# Side-chain swaps in a nanobody against ribosomal protein uS17

The binder covers a surface of small ribosomal subunit protein uS17 that is built mostly from β-strands, where exposed hydrophobic side chains lie among charged ones.

Target sequence: MRVLTYSSVPKTVLNVKPPKTNCNDPVCPFHGSLGVRGRVFEGTVAASKSPKTVSVARAYLHFDRKYNRYERRRSRTLAHNPPCIAAGTGDKVVFAECRPLSKEVAFVLVEKKGSIS

Starting nanobody (VHH) sequence: QVQLQESGGGLVQAGDSLRLSCTTSGSISSIKLTGWFRQAPGEEREFGASITRNGSAFYADSVKGRFTISRDNAKNTVYLQMNSLKAEDTAVYYCAASKNLYIDYSYDYDYWGQGTQVTVSS

Nothing here is measured: all structures and effects on binding are computed predictions. Residues are numbered sequentially along each chain, not by an antibody scheme.

In the starting design, the binder's CDR3 loop runs alongside a target strand, with binder Leu101 and Ile103 forming backbone hydrogen bonds to target Leu61 and Ala59, respectively. Binder Asp104 and Asp108 form salt bridges with target Arg72 and Arg58, while CDR2 rests on target Leu61 and Tyr70. Each trial modifies the working design, meaning the best one so far, and is compared with it.

## Trial 1: N54D+I103T

Predicted binding after N54D+I103T is stronger. In CDR2, Asp54 lies against target Tyr70, as the asparagine did. In CDR3, Thr103 keeps the backbone bond to target Ala59 and the contact with Leu61, but trades packing against Arg72 for packing against Ala59. Binder Leu33 and Asp104 gain contacts with target Leu61 and Ala59, respectively. The smaller threonine may let the loop settle closer, although neither swap is tested alone. Both enter the working design.

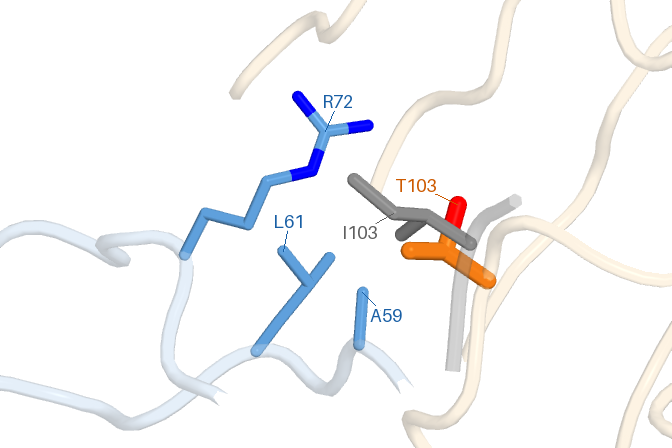
I103T beside target Ala59, Leu61 and Arg72, with the old side chain in gray, the new one in orange and target residues in blue. Only one of the repeated predictions is pictured each time, with dashes for its possible hydrogen bonds; the text counts only contacts that most of the models share.

## Trial 2: L101I+Y107N

The L101I+Y107N variant is expected to bind more loosely than the working design. Binder Ile101 still touches target Leu61 and Tyr70 but loses its backbone bond, as does binder Thr103. Binder Tyr107 covered target Val40, Phe41, Glu42 and Val94 and bonded through its backbone to Arg39, whereas Asn107 reaches only Glu42. Either the lost strand pairing or the uncovered hydrophobic patch could be responsible. Neither swap is kept.

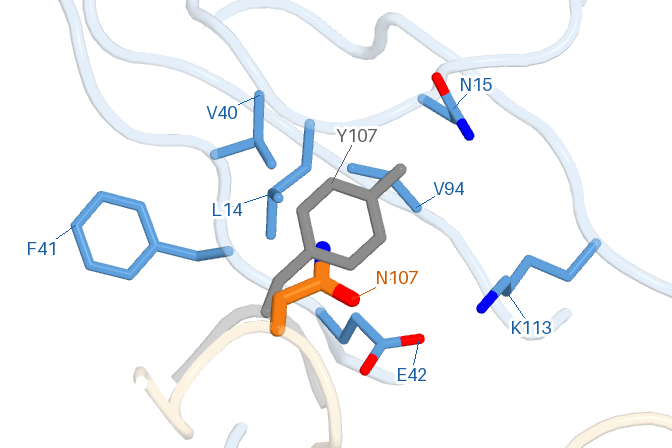
Y107N with target Val40, Phe41, Glu42 and Val94.

## Trial 3: T103W

With T103W, modelled binding comes out far weaker than for the working design. Binder Thr103 fits against target Ala59 and Leu61, but the tryptophan variant cannot be placed reliably. A bulky indole probably does not fit where the two backbones meet, and threonine stays.

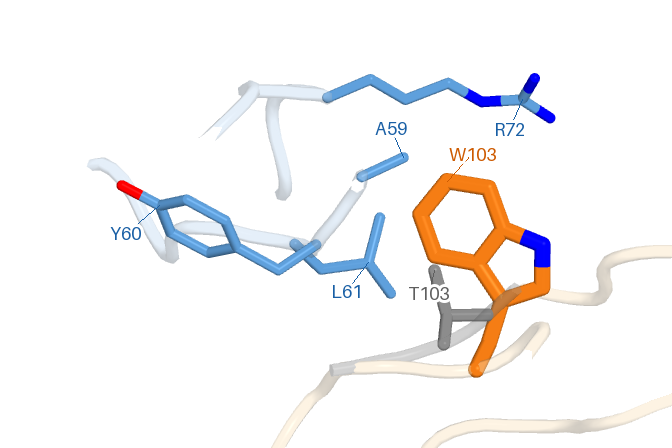
T103W with target Ala59, Tyr60, Leu61 and Arg72.

## Trial 4: Y102W+D104G

For the Y102W+D104G variant, the interface is predicted to bind much worse. The swaps replace binder Tyr102, which lies on target Arg58 and Tyr60, and remove the carboxylate that pairs with target Arg72. No dependable structure emerges, so the new contacts are unknown. A larger ring, a missing salt bridge or a more flexible CDR3 could each contribute. Both swaps are dropped.

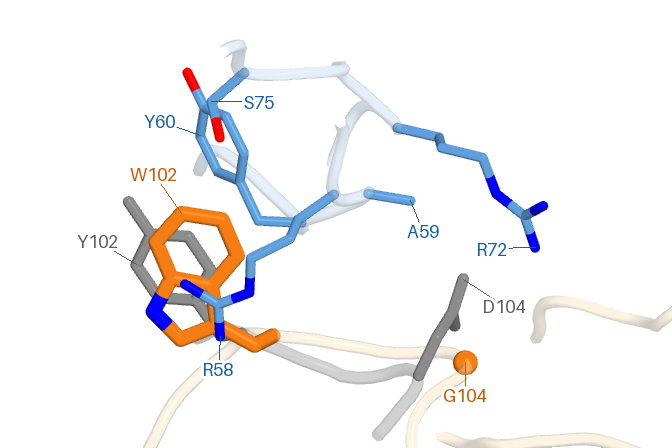
Y102W+D104G with target Arg58, Ala59, Tyr60 and Arg72.

## Trial 5: Y59R+Y107D

The computed affinity conferred by Y59R+Y107D trails far behind that of the working design. Position 59 in CDR2 only grazes target Arg72 with either side chain. Binder Asp107 gives up the tyrosine's hydrophobic contacts and brings a negative charge near target Glu42, while binder Thr103 loses its backbone bond. Repulsion and lost packing at 107 are plausible causes, though the pair does not isolate them. The working design is unchanged.

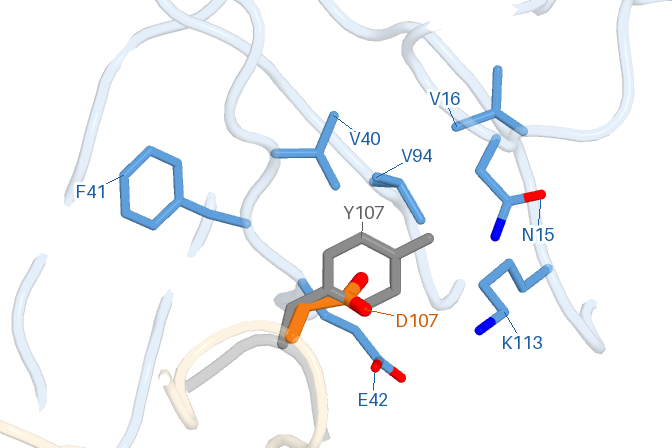
Y107D with target Val40, Phe41, Glu42 and Val94.

## Trial 6: S56T

Binding after S56T is predicted to be weaker. This CDR2 residue touches target Tyr70 both before and after. Elsewhere, binder Leu33 leaves target Leu61, binder Phe58 leaves target Tyr70, and binder Thr103 exchanges its backbone bond to target Ala59 for a hydrogen bond to Arg72. The added methyl group seems to shift how the binder sits, and serine is retained.

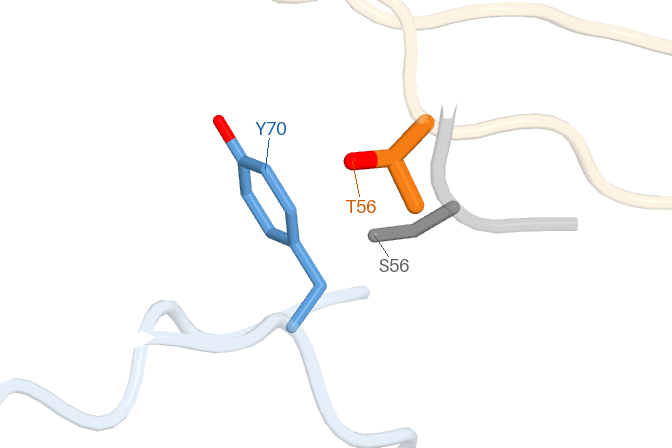
S56T beside target Tyr70.

## Trial 7: S56L+Y102W

S56L+Y102W gives a binder expected to be far looser than the working design. Both swaps enlarge interface residues: binder Ser56 touches target Tyr70, and binder Tyr102 touches target Arg58 and Tyr60. The variant's placement is too uncertain to interpret. Trp102 also appears in trial 4, which makes it suspect, but trial 6 suggests that bulk at 56 is costly too. Neither is carried forward.

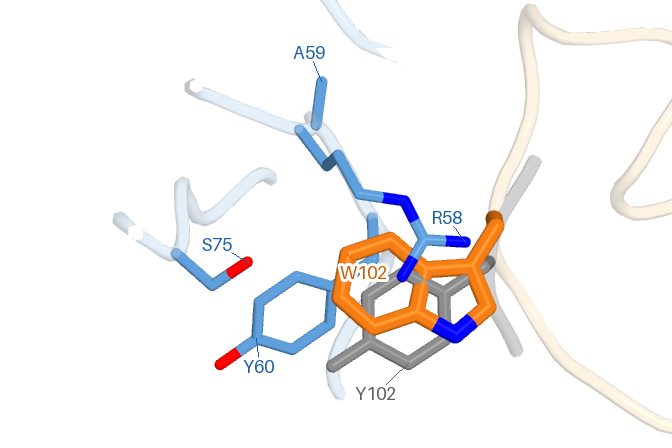
Y102W with target Arg58, Ala59, Tyr60 and Ser75.

## Trial 8: T52S+Y59D

With T52S+Y59D, computed binding comes out weaker than for the working design. In CDR2, Ser52 preserves the contact with target Tyr70, while Asp59 loses the tyrosine's marginal contact with target Arg72. Binder Leu33 no longer meets target Leu61, and binder Thr103 and Asp104 stop packing against target Ala59. The cost may therefore be indirect, through the seating of neighboring loops. Both swaps are set aside.

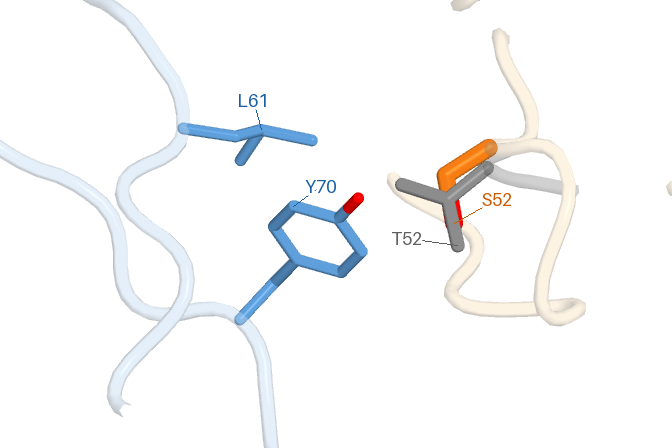
T52S with target Leu61 and Tyr70.

## Trial 9: S106P

For the S106P variant, the modelled interface binds about as well as before. Binder Ser106 in CDR3 forms a hydrogen bond with target Glu42, which proline only brushes. The bond may be worth little, or proline's rigidity may offset its loss. The swap is not adopted.

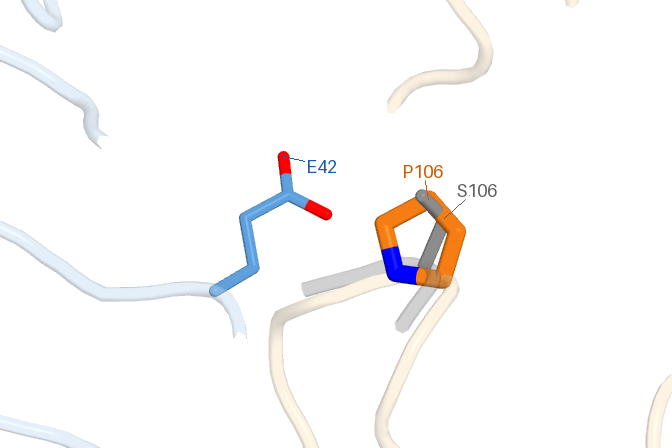
S106P beside target Glu42.

## Trial 10: S106E+Y107R

The predicted affinity conferred by S106E+Y107R exceeds that of the working design. Binder Glu106 replaces the hydrogen bond to target Glu42 with a salt bridge to Lys113. Binder Arg107 loses the contacts with target Arg39 and Phe41 but still covers Val40, Glu42 and Val94. It also bonds to the backbone of target Asn15 and, through its own backbone, to Glu42. Binder Tyr105 gains a bond to the backbone of target Thr44.

Arginine plausibly suits this site because its long stem covers the valines while its polar tip reaches beyond them. The gain belongs to the pair, however, and both swaps join the working design.

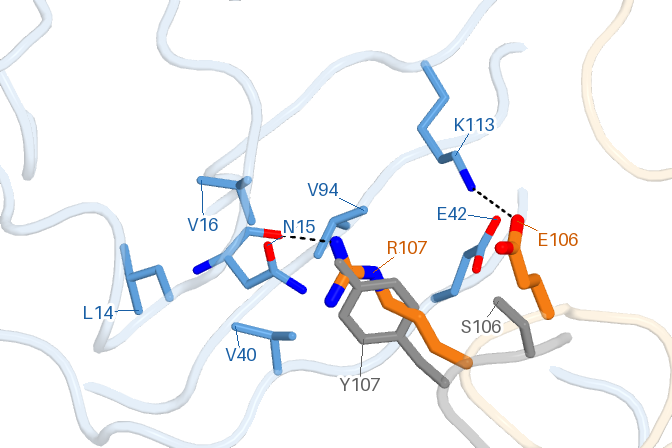
S106E+Y107R with target Asn15, Val40, Glu42, Val94 and Lys113.

## Trial 11: R107V

Modelled binding after R107V is much weaker. Binder Val107 touches target Phe41 and Glu42 but misses Val40 and Val94, and the arginine's hydrogen bonds disappear. Binder Tyr105 also loses its contact with target Lys92 and its bond to the Thr44 backbone. This single swap suggests that position 107 needs reach, which a short hydrophobic side chain cannot supply. Arginine stays.

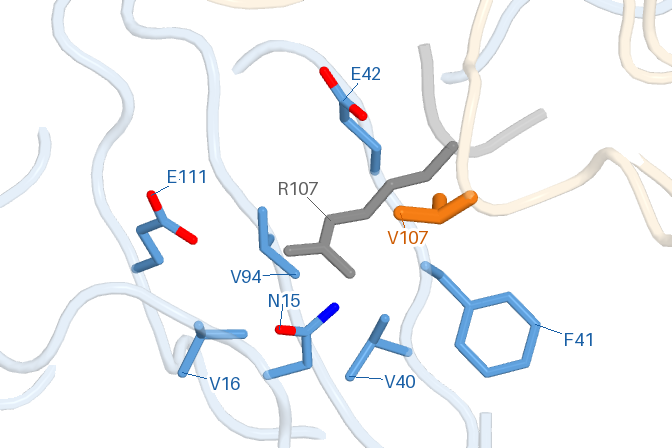
R107V with target Asn15, Val40, Phe41, Glu42 and Val94.

## Trial 12: N100K+Y102G

The N100K+Y102G variant is expected to bind far more loosely than the working design. Binder Lys100 puts a positive charge near target Arg39, which the asparagine scarcely contacted. Binder Gly102 has no ring to lay on target Arg58 and Tyr60, and binder Leu101 and Thr103 both lose their backbone pairing. Repulsion and a slackened CDR3 may both play a part. Neither swap is kept.

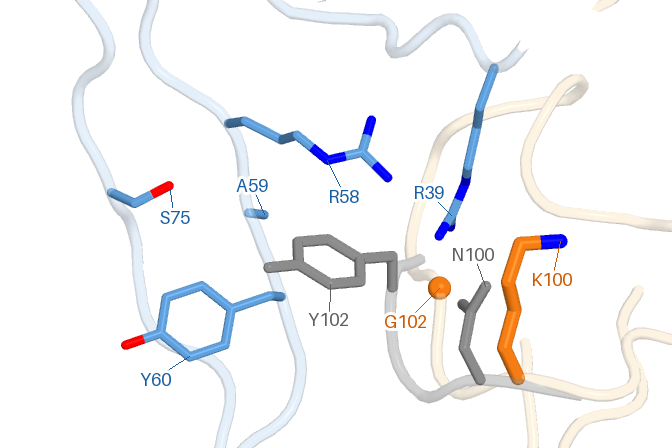
N100K+Y102G with target Arg39, Arg58 and Tyr60.

## Trial 13: N100G

With N100G, predicted binding comes out stronger than for the working design. Binder Asn100 makes only a glancing contact with target Arg39, and Gly100 makes no consistent contact at all, so the contacts do not explain the gain. Glycine may permit a backbone conformation that eases CDR3 into its paired segment. The swap is carried forward.

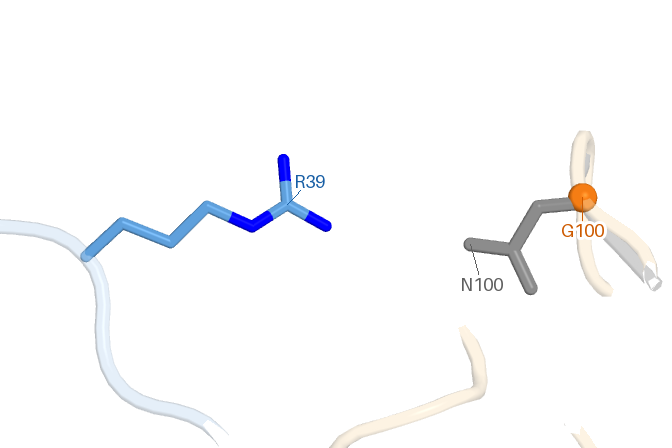
N100G near target Arg39.

## Trial 14: S56D+T103I

For the S56D+T103I variant, the interface is computed to bind about the same. Binder Asp56 keeps the contact with target Tyr70, bonds to its backbone and reaches Arg69, but binder Asp54 loses touch with Tyr70. Binder Ile103 makes the same contacts as threonine with target Ala59 and Leu61. The swaps may each be neutral or may cancel, and the working design stands.

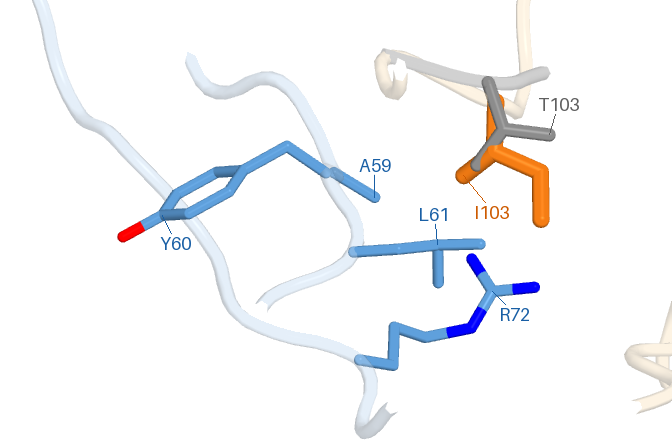
T103I with target Ala59, Tyr60, Leu61 and Arg72.

## Trial 15: T52E+E106Y

The expected affinity with T52E+E106Y falls far short of the working design's. Binder Thr52, which sits against target Tyr70, becomes longer and charged, while binder Tyr106 cannot form the salt bridge to target Lys113. Either change could be damaging, and there is no trustworthy structure to distinguish them. Both are discarded.

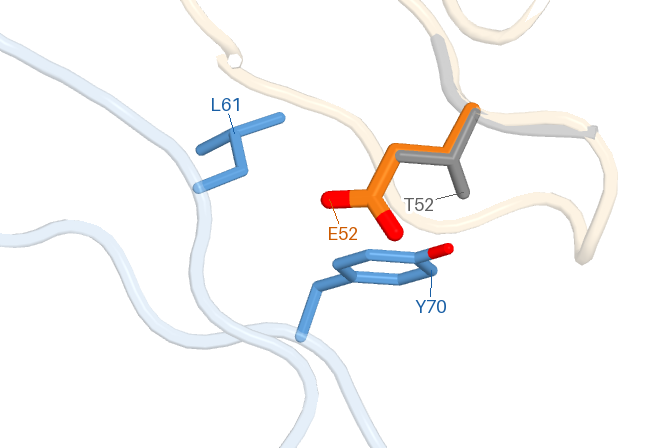
T52E, laid onto the earlier design's pose, with target Leu61 and Tyr70.

## Trial 16: L33Y

Binding after L33Y is predicted to be far weaker. Binder Leu33 in CDR1 makes a hydrophobic contact with target Leu61, whereas the variant finds no well-defined position on the target. Tyrosine is probably too large for a space shared with binder Phe58, Leu101 and Thr103. Leucine is retained.

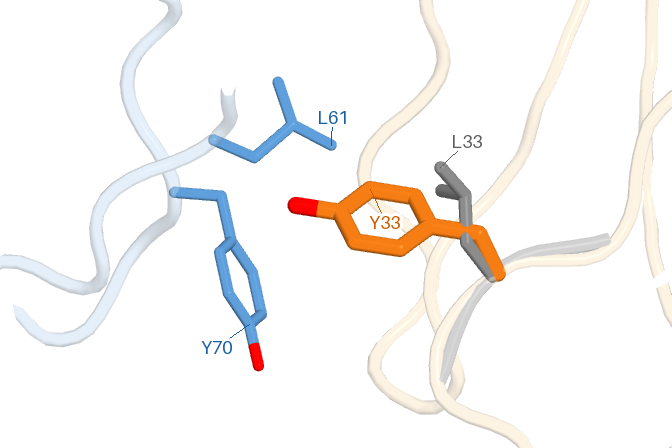
L33Y, laid onto the earlier design's pose, with target Leu61 and Tyr70.

## Trial 17: F58E+L101G

F58E+L101G yields a binder modelled as much looser than the working design. Binder Phe58 and Leu101 both cover target Leu61 and Tyr70, and neither replacement does. Binder Glu58 gains a salt bridge to target Arg72, but binder Asp104 loses its own. Binder Gly101 keeps the backbone bond to target Leu61, which suggests that strand pairing needs hydrophobic packing around it. Neither swap is kept.

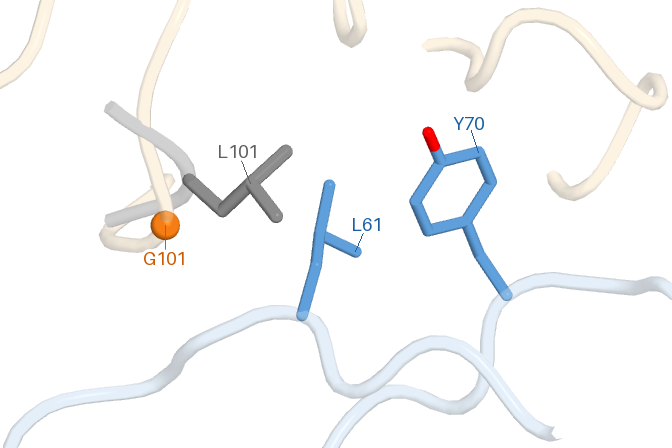
L101G with target Leu61 and Tyr70.

## The resulting design: N54D+N100G+I103T+S106E+Y107R

The best design overall is the one reached in trial 13. It is predicted to bind far better than the starting nanobody, and its interface is modelled with confidence.

Final sequence: QVQLQESGGGLVQAGDSLRLSCTTSGSISSIKLTGWFRQAPGEEREFGASITRDGSAFYADSVKGRFTISRDNAKNTVYLQMNSLKAEDTAVYYCAASKGLYTDYERDYDYWGQGTQVTVSS

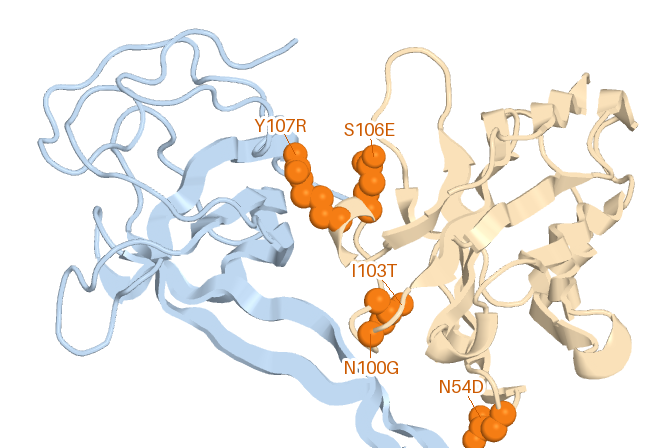
The whole final complex, with the target in pale blue, the binder in pale orange and the side chains that differ from the start as orange spheres.

The predictions favor a CDR3 that pairs its backbone with target Ala59 and Leu61, using leucine at binder position 101, tyrosine at 102 and a compact β-branched residue at 103. Binder Leu33 and Phe58 complete the hydrophobic cover on target Leu61, while small residues at binder positions 52, 54 and 56 border target Tyr70. Glycine is preferred at binder position 100.

Around this core, the predictions favor acidic binder residues at 104, 106 and 108, facing target Arg72, Lys113 and Arg58, respectively. Binder Tyr105 bonds to target Thr44, although, like Asp108, it is never varied. Binder position 107 fares best with a side chain long enough to span target Val40 and Val94, such as arginine or tyrosine.

The clearest changes to avoid are large aromatics at binder positions 33 and 103, a short side chain at 107 and, less severely, threonine at 56. Paired swaps also argue, with less certainty, against replacing binder Tyr102, placing like charges beside target Glu42 or Arg39, and stripping the hydrophobic cover from target Leu61 and Tyr70.